# Antibody Fv variants against a bacterial RNA-binding S4 domain-containing protein

The target, an RNA-binding S4 domain-containing protein (residues written without a prefix): MIRLGQFLKFANLAETGGMARELIAEGAVSVNGEKETRRGRQLHPGDVVTVRSGDQQVTETVDLSGEIDVPW

The starting Fv (H: for heavy, L: for light, each chain numbered sequentially): VH: QVQLQQSGPRLVRPSQTLSLTCAISGDSISNDFLAWSWIRQSPSRGLEWLGRTRYFRSWLNDYAVSVKSRITVNPDTSRNQFTLQLNSVTPEDTALYYCARSYSFLQHFDIWGQGTLVTVSS VL: QSALTQPASVSGSPGQSITISCTGTSSDVGDLDEVSWYQQHPDKAPKVLLYEVSDRPSGVSSRFSGSKSGNTASLTISGLQAEDQADYHCSSQLINEPTVFGGGTKLTVL

Computed backbone of the complex, before any changes:
């Protein structure tokens, strides 16, 4: 499973862990339509992540079809 | 086993472009879960991350603020390698240069090249 | 100019435990949740010891452990051995770029 903060970096919704943390803490991130403030929230295939910035928002769906071995 | 093999000239003159190549074996440069960085080390500044390239839907680059105006990191998928270009070098760019692998979402470098000492001198 | 500060040197005797600190010195560094530690012997590339503060890659001895408190992350080496004599580097993220390294710490084993 991938954590919310990791997914933001992976999907290029945040450039750094610091940026990801700030976005989550200020309430700019939703998972399946619900605001999420936990950077460690585990995500599952099909979860929908939305990042809002002013008038813009970007939505990405979690897709784990490319399985990898990671030290997590 | 994943290995990173570096190549490139070891002496570069001031105002020229420093160019280095890092060849990847055991991984694909296009793997969405990986990122490919250049890091340098000097006695005066220690370790400095310079920039990276990675693939997610398209090629994405991130560069350190200190070199952003002079640096390019280019992937070459046909040769499974990536390059560093650092323009307009000065003697302050003299350093030991490494390429390194990380996961695209974890910030640690688990595979390093052998290092290339590049001297910038007249 | 590093946003991460490490002591220039530390020393210890075989069998002791020692701790190396890494302190965030600017608002750009955040809370140090993604600190990594590297060991570097002379003329060798750095080798990762820890990532995400305390996680240990496969093949790294459990003598290496990590923690954080406030704006300071710590690497602890227990059961100090002669081969632990090396330089140690921390790294973390800035808000505006993925990686910054601390200045490094020279560990001398007496």
């Amino acid at each position: 499973m991938i954590r919310l903060g990791q997914f933001l970096k992976f999907a290029n919704l945040a450039e750094t862990g610091g940026m990801a943390r700030e976005l989550i803490a200020e309430g700019a991130v939703s998972v399946n339509g619900e605001k999420e403030t936990r950077r460690g929230r585990q995500l599952h295939p099909g979860d929908v992540v939305t990042v809002r910035s002013g008038d813009q928002q970007v939505t990405e769906t979690v897709d784990l079809s490319g399985e990898i071995d990671v030290p997590w | 086993q994943v290995q990173l093999q570096q190549s490139g000239p070891r002496l570069v003159r001031p105002s020229q472009t420093l160019s280095l190549t890092c060849a990847i074996s055991g991984d694909s440069i296009s793997n969405d879960f990986l990122a490919w960085s250049w890091i340098r080390q000097s006695p005066s500044r220690g370790l400095e991350w310079l920039g990276r390239t990675r693939y997610f839907r398209s090629w994405l680059n991130d560069y350190a603020v200190s070199v952003k105006s002079r640096i390019t990191v280019n992937p070459d998928t046909s040769r499974n390698q990536f390059t560093l270009q650092l323009n307009s070098v000065t003697p302050e760019d003299t350093a030991l240069y490494y390429c390194a692998r990380s996961y695209s979402f974890l910030q640690h470098f688990d595979i390093w090249g052998q290092g290339t000492l590049v001297t910038v001198s007249s | 100019q590093s946003a991460l500060t490490q002591p220039a040197s530390v020393s210890g005797s075989p069998g002791q435990s020692i701790t190396i600190s890494c302190t965030g010195t600017s608002s750009d560094v955040g809370d140090l949740d993604e600190v990594s530690w590297y060991q570097q012997h002379p003329d060798k590339a750095p080798k990762v010891l820890l990532y995400e503060v305390s996680d240990r890659p496969s093949g790294v001895s459990s003598r290496f452990s990590g923690s954080k408190s406030g704006n300071t992350a710590s690497l602890t080496i227990s059961g100090l051995q002669a081969e632990d004599q090396a330089d140690y580097h921390c790294s973390s993220q800035l808000i505006n770029e993925p990686t910054v390294f601390g200045g490094g710490t020279k560990l001398t084993v007496l």

All structures and binding effects described here are computed, not measured.

## 1. H:R54H and H:Y103F

The first variant combines H:R54H with H:Y103F, and it is expected to be a weaker binder than the starting design, which remains the baseline. H:R54, in CDR-H2, hydrogen-bonds to the backbone of target K9 and F10. H:Y103, in CDR-H3, lies against I68, V70 and P71 and hydrogen-bonds to the D69 backbone.

Histidine lacks arginine's reach, and phenylalanine lacks tyrosine's hydroxyl, so either replacement could cost polar contacts. The variant's modelled structure is too uncertain to confirm this.

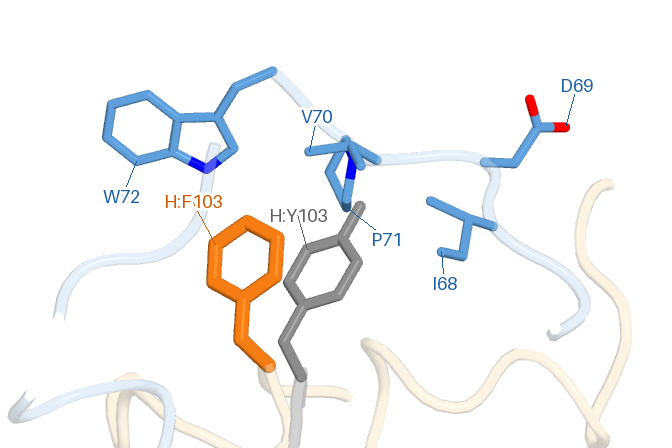
H:Y103F beside target I68 to W72, with the old side chain in gray, the new one in orange and target residues in blue. Here and below, any dashes link polar atoms that lie close in one sampled model; the text counts only contacts that most of the models share.

## 2. H:L60Y and H:L106W

With H:L60Y and H:L106W, predicted affinity falls. In the baseline, H:L60 in CDR-H2 rests against N12, and H:L106 in CDR-H3 against P71. Both leucines become larger aromatic residues, and one or both may not fit. No reliable bound arrangement emerges, so crowding is only an inference. Neither replacement is kept.

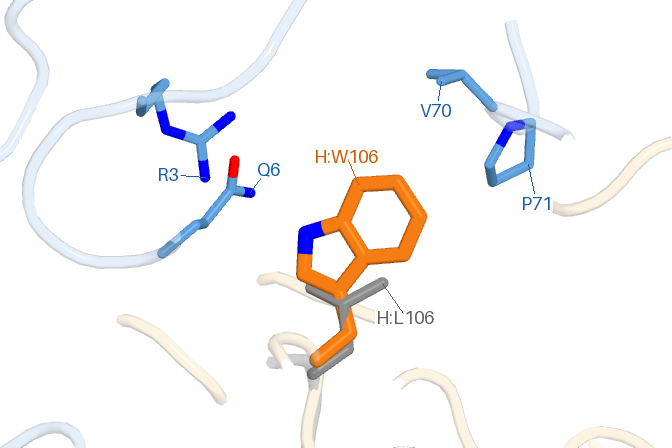
H:L106W with target R3, Q6, V70 and P71.

## 3. H:Y103W and H:S104L

Two adjacent CDR-H3 replacements, H:Y103W and H:S104L, have a strongly negative predicted effect and are dropped. The original tyrosine fits along the target's C-terminal loop, while H:S104 only grazes K9 and F10. Enlarging both might displace their neighbour H:F105, which sits among Q6, F10, V70 and W72. The new side chains cannot be placed with confidence, and their effects cannot be separated.

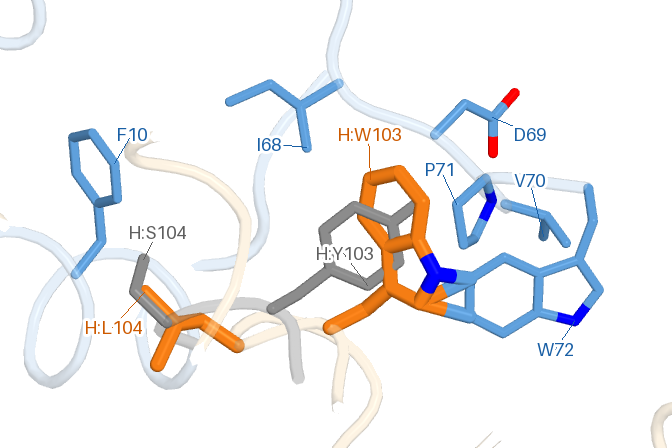
H:Y103W and H:S104L with target F10 and the stretch from I68 to W72.

## 4. H:D32R

The single replacement H:D32R, in CDR-H1, outperforms the baseline in silico. The aspartate simply leans on F10. Arginine keeps that contact, forms a salt bridge with D63 and hydrogen-bonds to the backbone of D63 and S65.

A long, positive side chain plausibly suits this acidic loop, since it can reach both a carboxylate and backbone carbonyls. These gains appear to outweigh the loss of a hydrogen bond from L:Y51 to the P71 backbone. This variant becomes the baseline.

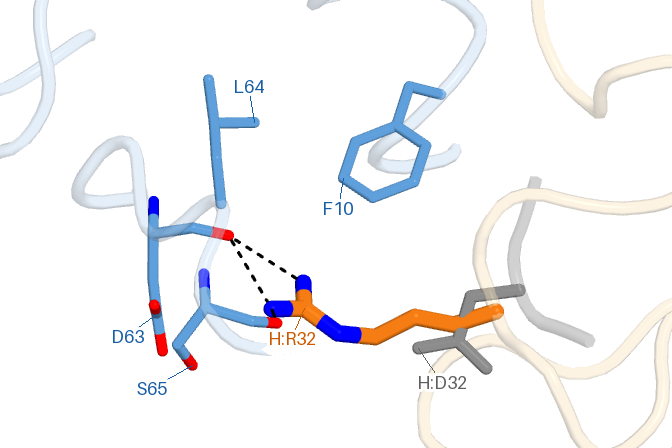
H:D32R with target F10, D63, L64 and S65.

## 5. L:N96Q

L:N96Q, in CDR-L3, leaves predicted affinity about the same. Asparagine makes only glancing contact with T16, and so does glutamine. Extending the amide by one methylene seems to bring no new partner within reach, and the baseline keeps L:N96.

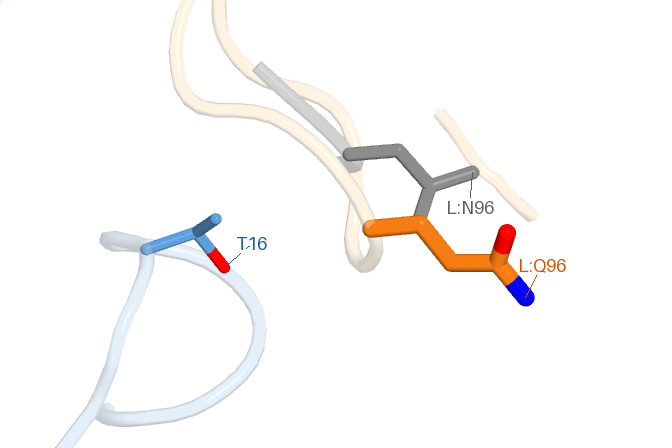
L:N96Q with target T16.

## 6. H:L34V and L:I95L

A variant carrying H:L34V and L:I95L underperforms in silico and is set aside. In the baseline, H:L34 in CDR-H1 touches I68, whereas the shorter valine has no lasting contact with the target. In CDR-L3, L:L95 preserves the backbone hydrogen bond to T16 and adds both packing and a backbone hydrogen bond with G18.

Meanwhile, H:R32 loses its contact with F10. The heavy-chain losses may outweigh the light-chain gains, although neither replacement is tested alone.

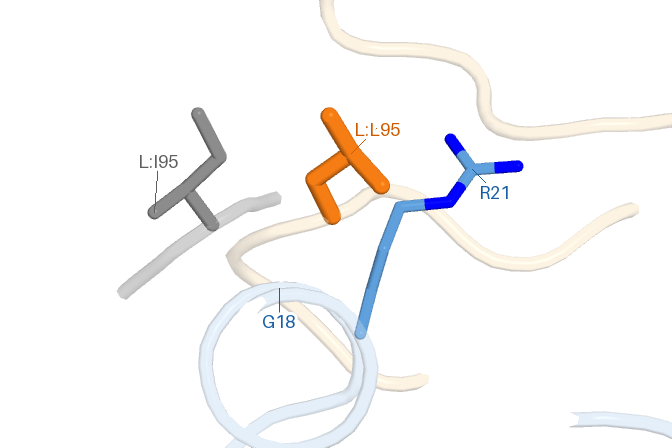
L:I95L with target G18 and R21.

## 7. H:D27L

The predicted effect of H:D27L, in CDR-H1, is roughly neutral. The aspartate just brushes I68, and leucine makes no consistent target contact. A hydrophobic side chain generally helps when it becomes buried, and this position is probably too peripheral for that. H:D27 stays.

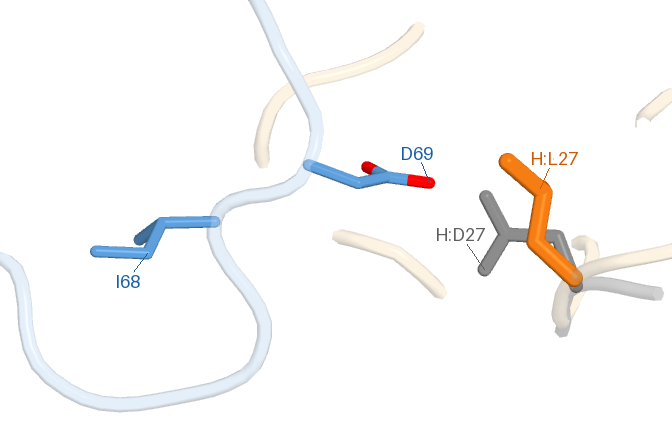
H:D27L with target I68 and D69.

## 8. H:L60I and L:Q93D

When H:L60I is paired with L:Q93D, predicted affinity rises. Isoleucine rests on N12 as leucine did. In CDR-L3, L:D93 retains glutamine's contact with G17 and adds a salt bridge to R21. Nearby, L:I95 gains contact with G18 and L:P98 with T16, while L:D31 loses its own bridge to R21.

R21 thus changes partners, and the new pairing may seat CDR-L3 more closely against the target helix. That is a reasonable explanation, but H:L60I may also contribute. Both replacements enter the baseline.

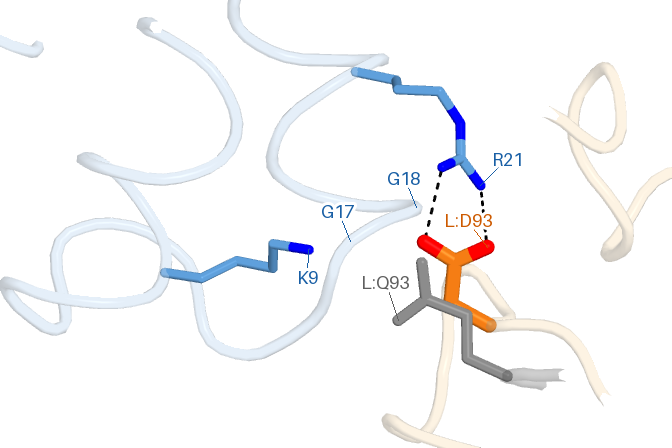
L:Q93D with target K9, G17, G18 and R21.

## 9. H:S104D and L:D93S

The variant with H:S104D and L:D93S is expected to be a much weaker binder. L:S93 still touches G17 and hydrogen-bonds to R21 and the G18 backbone, but the salt bridge is gone. H:D104, like the serine before it, scarcely reaches K9 and F10.

Elsewhere, H:R54 trades its bonds to the K9 and F10 backbone for one to N12, while H:Y103 gains contact with D69 and H:F105 with I2. The lost charge pair, the altered H:R54 bonding and an unpaired carboxylate near the interface could each be costly. The baseline is unchanged.

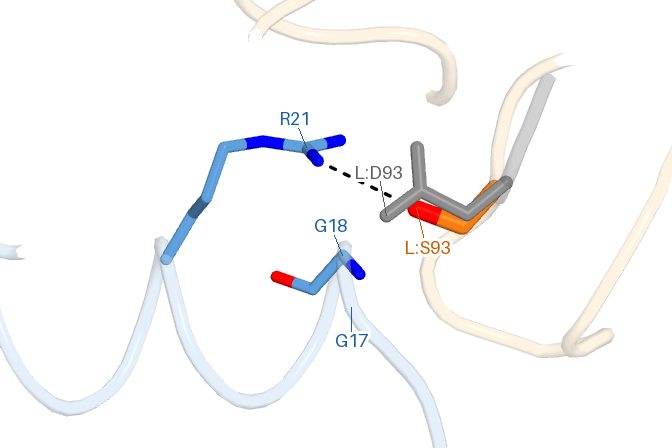
L:D93S with target G17, G18 and R21.

## 10. H:F105M and L:I95Q

For H:F105M together with L:I95Q, the predicted effect is negative. Methionine still meets Q6, F10 and W72, but the V70 contact and the backbone hydrogen bond to K9 disappear. L:Q95 holds its backbone bond to T16 and no longer lies against G18.

A flexible methionine may fill this largely hydrophobic site less well than a rigid ring, and glutamine offers less nonpolar surface than isoleucine. Either could explain the result, and neither is carried forward.

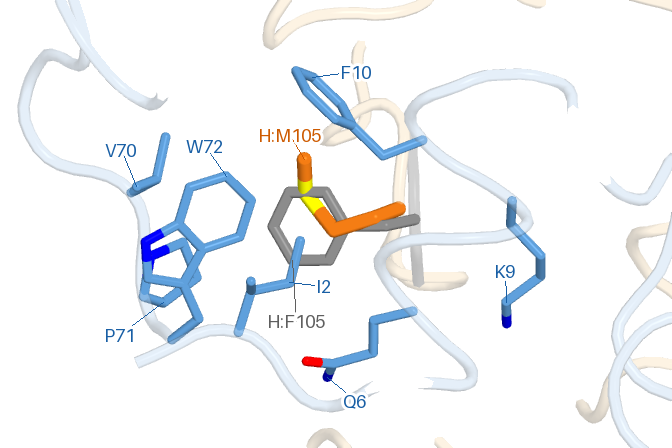
H:F105M with target I2, Q6, K9, F10, V70, P71 and W72.

## 11. H:N31W

With H:N31W, in CDR-H1, predicted affinity falls sharply. Asparagine only skims I68, whereas tryptophan settles against it. H:R32 also gains a hydrogen bond to S65, and H:F33 loses contact with E67. These modest changes do not explain so large a drop. The baseline retains H:N31.

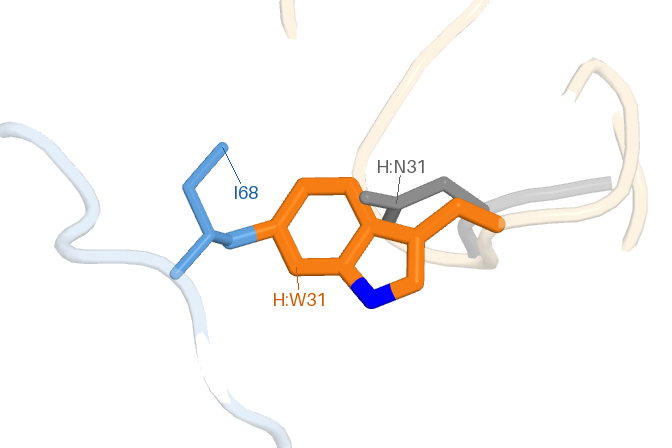
H:N31W with target I68.

## 12. H:F33E

H:F33E, also in CDR-H1, underperforms by a wide margin in silico. The baseline phenylalanine nestles among F10, L64, G66 and E67, while glutamate touches only L64 and I68. H:R32 loses its bonds to the D63 and S65 backbone, and H:F105 loses V70. New contacts from H:L106 to W72 and from L:D31 to R21 evidently do not compensate.

The likely problem is twofold: the replacement removes aromatic packing and puts a negative charge beside an already acidic loop. H:F33 is retained.

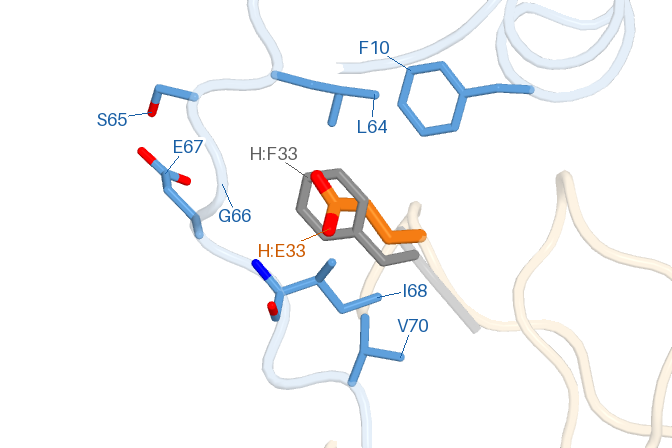
H:F33E with target F10, L64 to I68, and V70.

## 13. H:R54G

H:R54G has a strongly negative predicted effect and is not adopted. Glycine has no side chain with which to replace arginine's hydrogen bonds to the K9 and F10 backbone, and it may also loosen CDR-H2. How this variant sits on the target is unresolved, so the explanation rests on the baseline contacts.

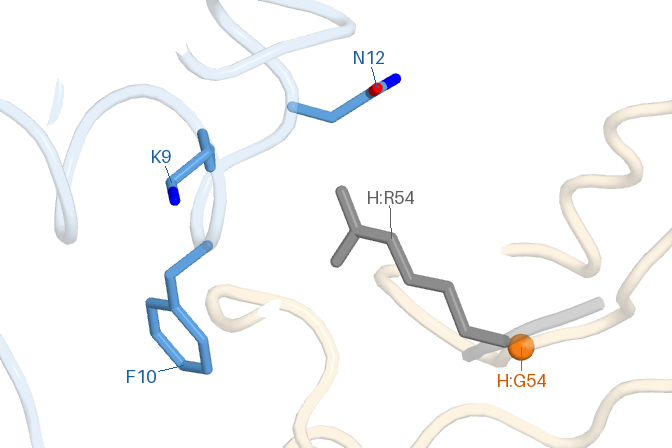
H:R54G with target K9, F10 and N12.

## 14. H:R54L

At the same position, H:R54L is expected to give a far weaker binder than the baseline. Leucine finds no stable contact where arginine bonded to K9 and F10. In addition, H:F33 loses G66 and L:P98 loses T16.

Since leucine and glycine both fare poorly, added flexibility alone is an unlikely cause. The position seems to need arginine's reach and hydrogen-bond donors, which also fits the histidine result in variant 1. Arginine stays.

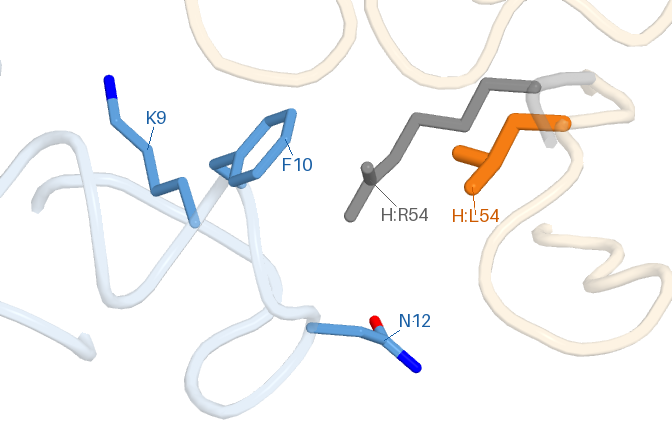
H:R54L with target K9, F10 and N12.

## 15. H:Q107D and L:D55K

Combining H:Q107D in CDR-H3 with L:D55K in CDR-L2 has a positive predicted effect. H:Q107 hardly meets K9, whereas aspartate forms a salt bridge with it, and L:E34 gives up its bridge to that lysine. L:D55 has no persistent target contact, and its replacement puts a positive charge near R3, which would ordinarily be unfavorable. L:I95 also gains contact with E22, while H:L106 loses P71.

The new K9 pairing is the more plausible source of the gain, but no variant isolates it. Both replacements are carried forward.

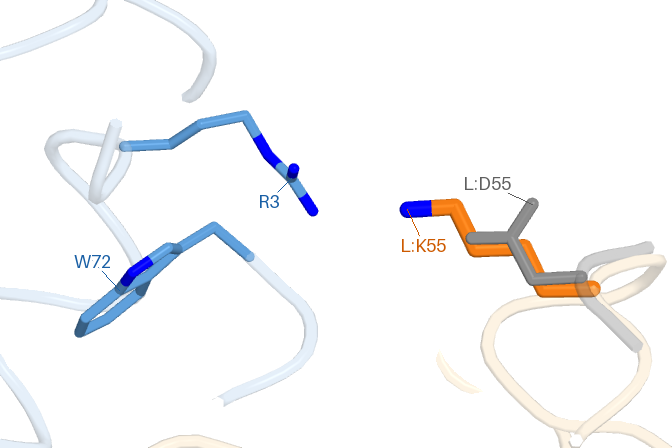
L:D55K with target R3 and W72.

## The resulting design and the target's preferences

Variant 15 is the best design overall. It carries H:D32R, H:L60I, H:Q107D, L:D55K and L:Q93D, has a confidently modelled interface, and is expected to be a much stronger binder than the starting Fv.

Its sequence: VH: QVQLQQSGPRLVRPSQTLSLTCAISGDSISNRFLAWSWIRQSPSRGLEWLGRTRYFRSWINDYAVSVKSRITVNPDTSRNQFTLQLNSVTPEDTALYYCARSYSFLDHFDIWGQGTLVTVSS VL: QSALTQPASVSGSPGQSITISCTGTSSDVGDLDEVSWYQQHPDKAPKVLLYEVSKRPSGVSSRFSGSKSGNTASLTISGLQAEDQADYHCSSDLINEPTVFGGGTKLTVL

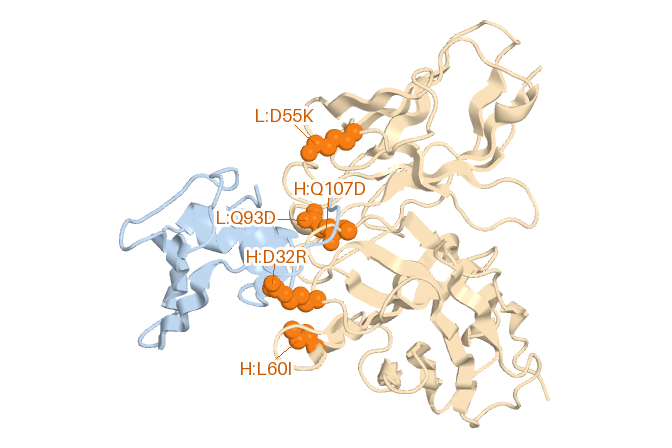
The whole final complex, with the target in pale blue, the binder in pale orange and the side chains that differ from the start as orange spheres.

The predictions favor an aromatic core against target F10 and the C-terminal loop, supplied by H:F33, H:Y103 and H:F105, with H:L34 reaching I68. The evidence is most direct for H:F33, since the others change only in pairs. Beside this core they favor long hydrogen-bond donors: H:R54 for the K9 and F10 backbone, and H:R32 for D63 and S65.

Opposite the target's basic residues, the favored design places acids. H:D107 pairs with K9, and L:D93 and L:D31 both pair with R21 in the final model. L:D33 and L:E34 meet R39, and L:E52 meets R3. Of these, only H:D107 and L:D93 are probed, always alongside another replacement. The nonpolar H:I60 and L:I95 add packing against N12 and against G18 and E22, respectively.

The predictions argue against shortening H:R54, putting an acid at H:F33 or placing tryptophan at H:N31. Paired replacements also suggest keeping H:S104 small and neutral and avoiding extra bulk at H:I60, H:Y103 and H:L106. The replacements tried at the peripheral H:D27 and L:N96 make little predicted difference.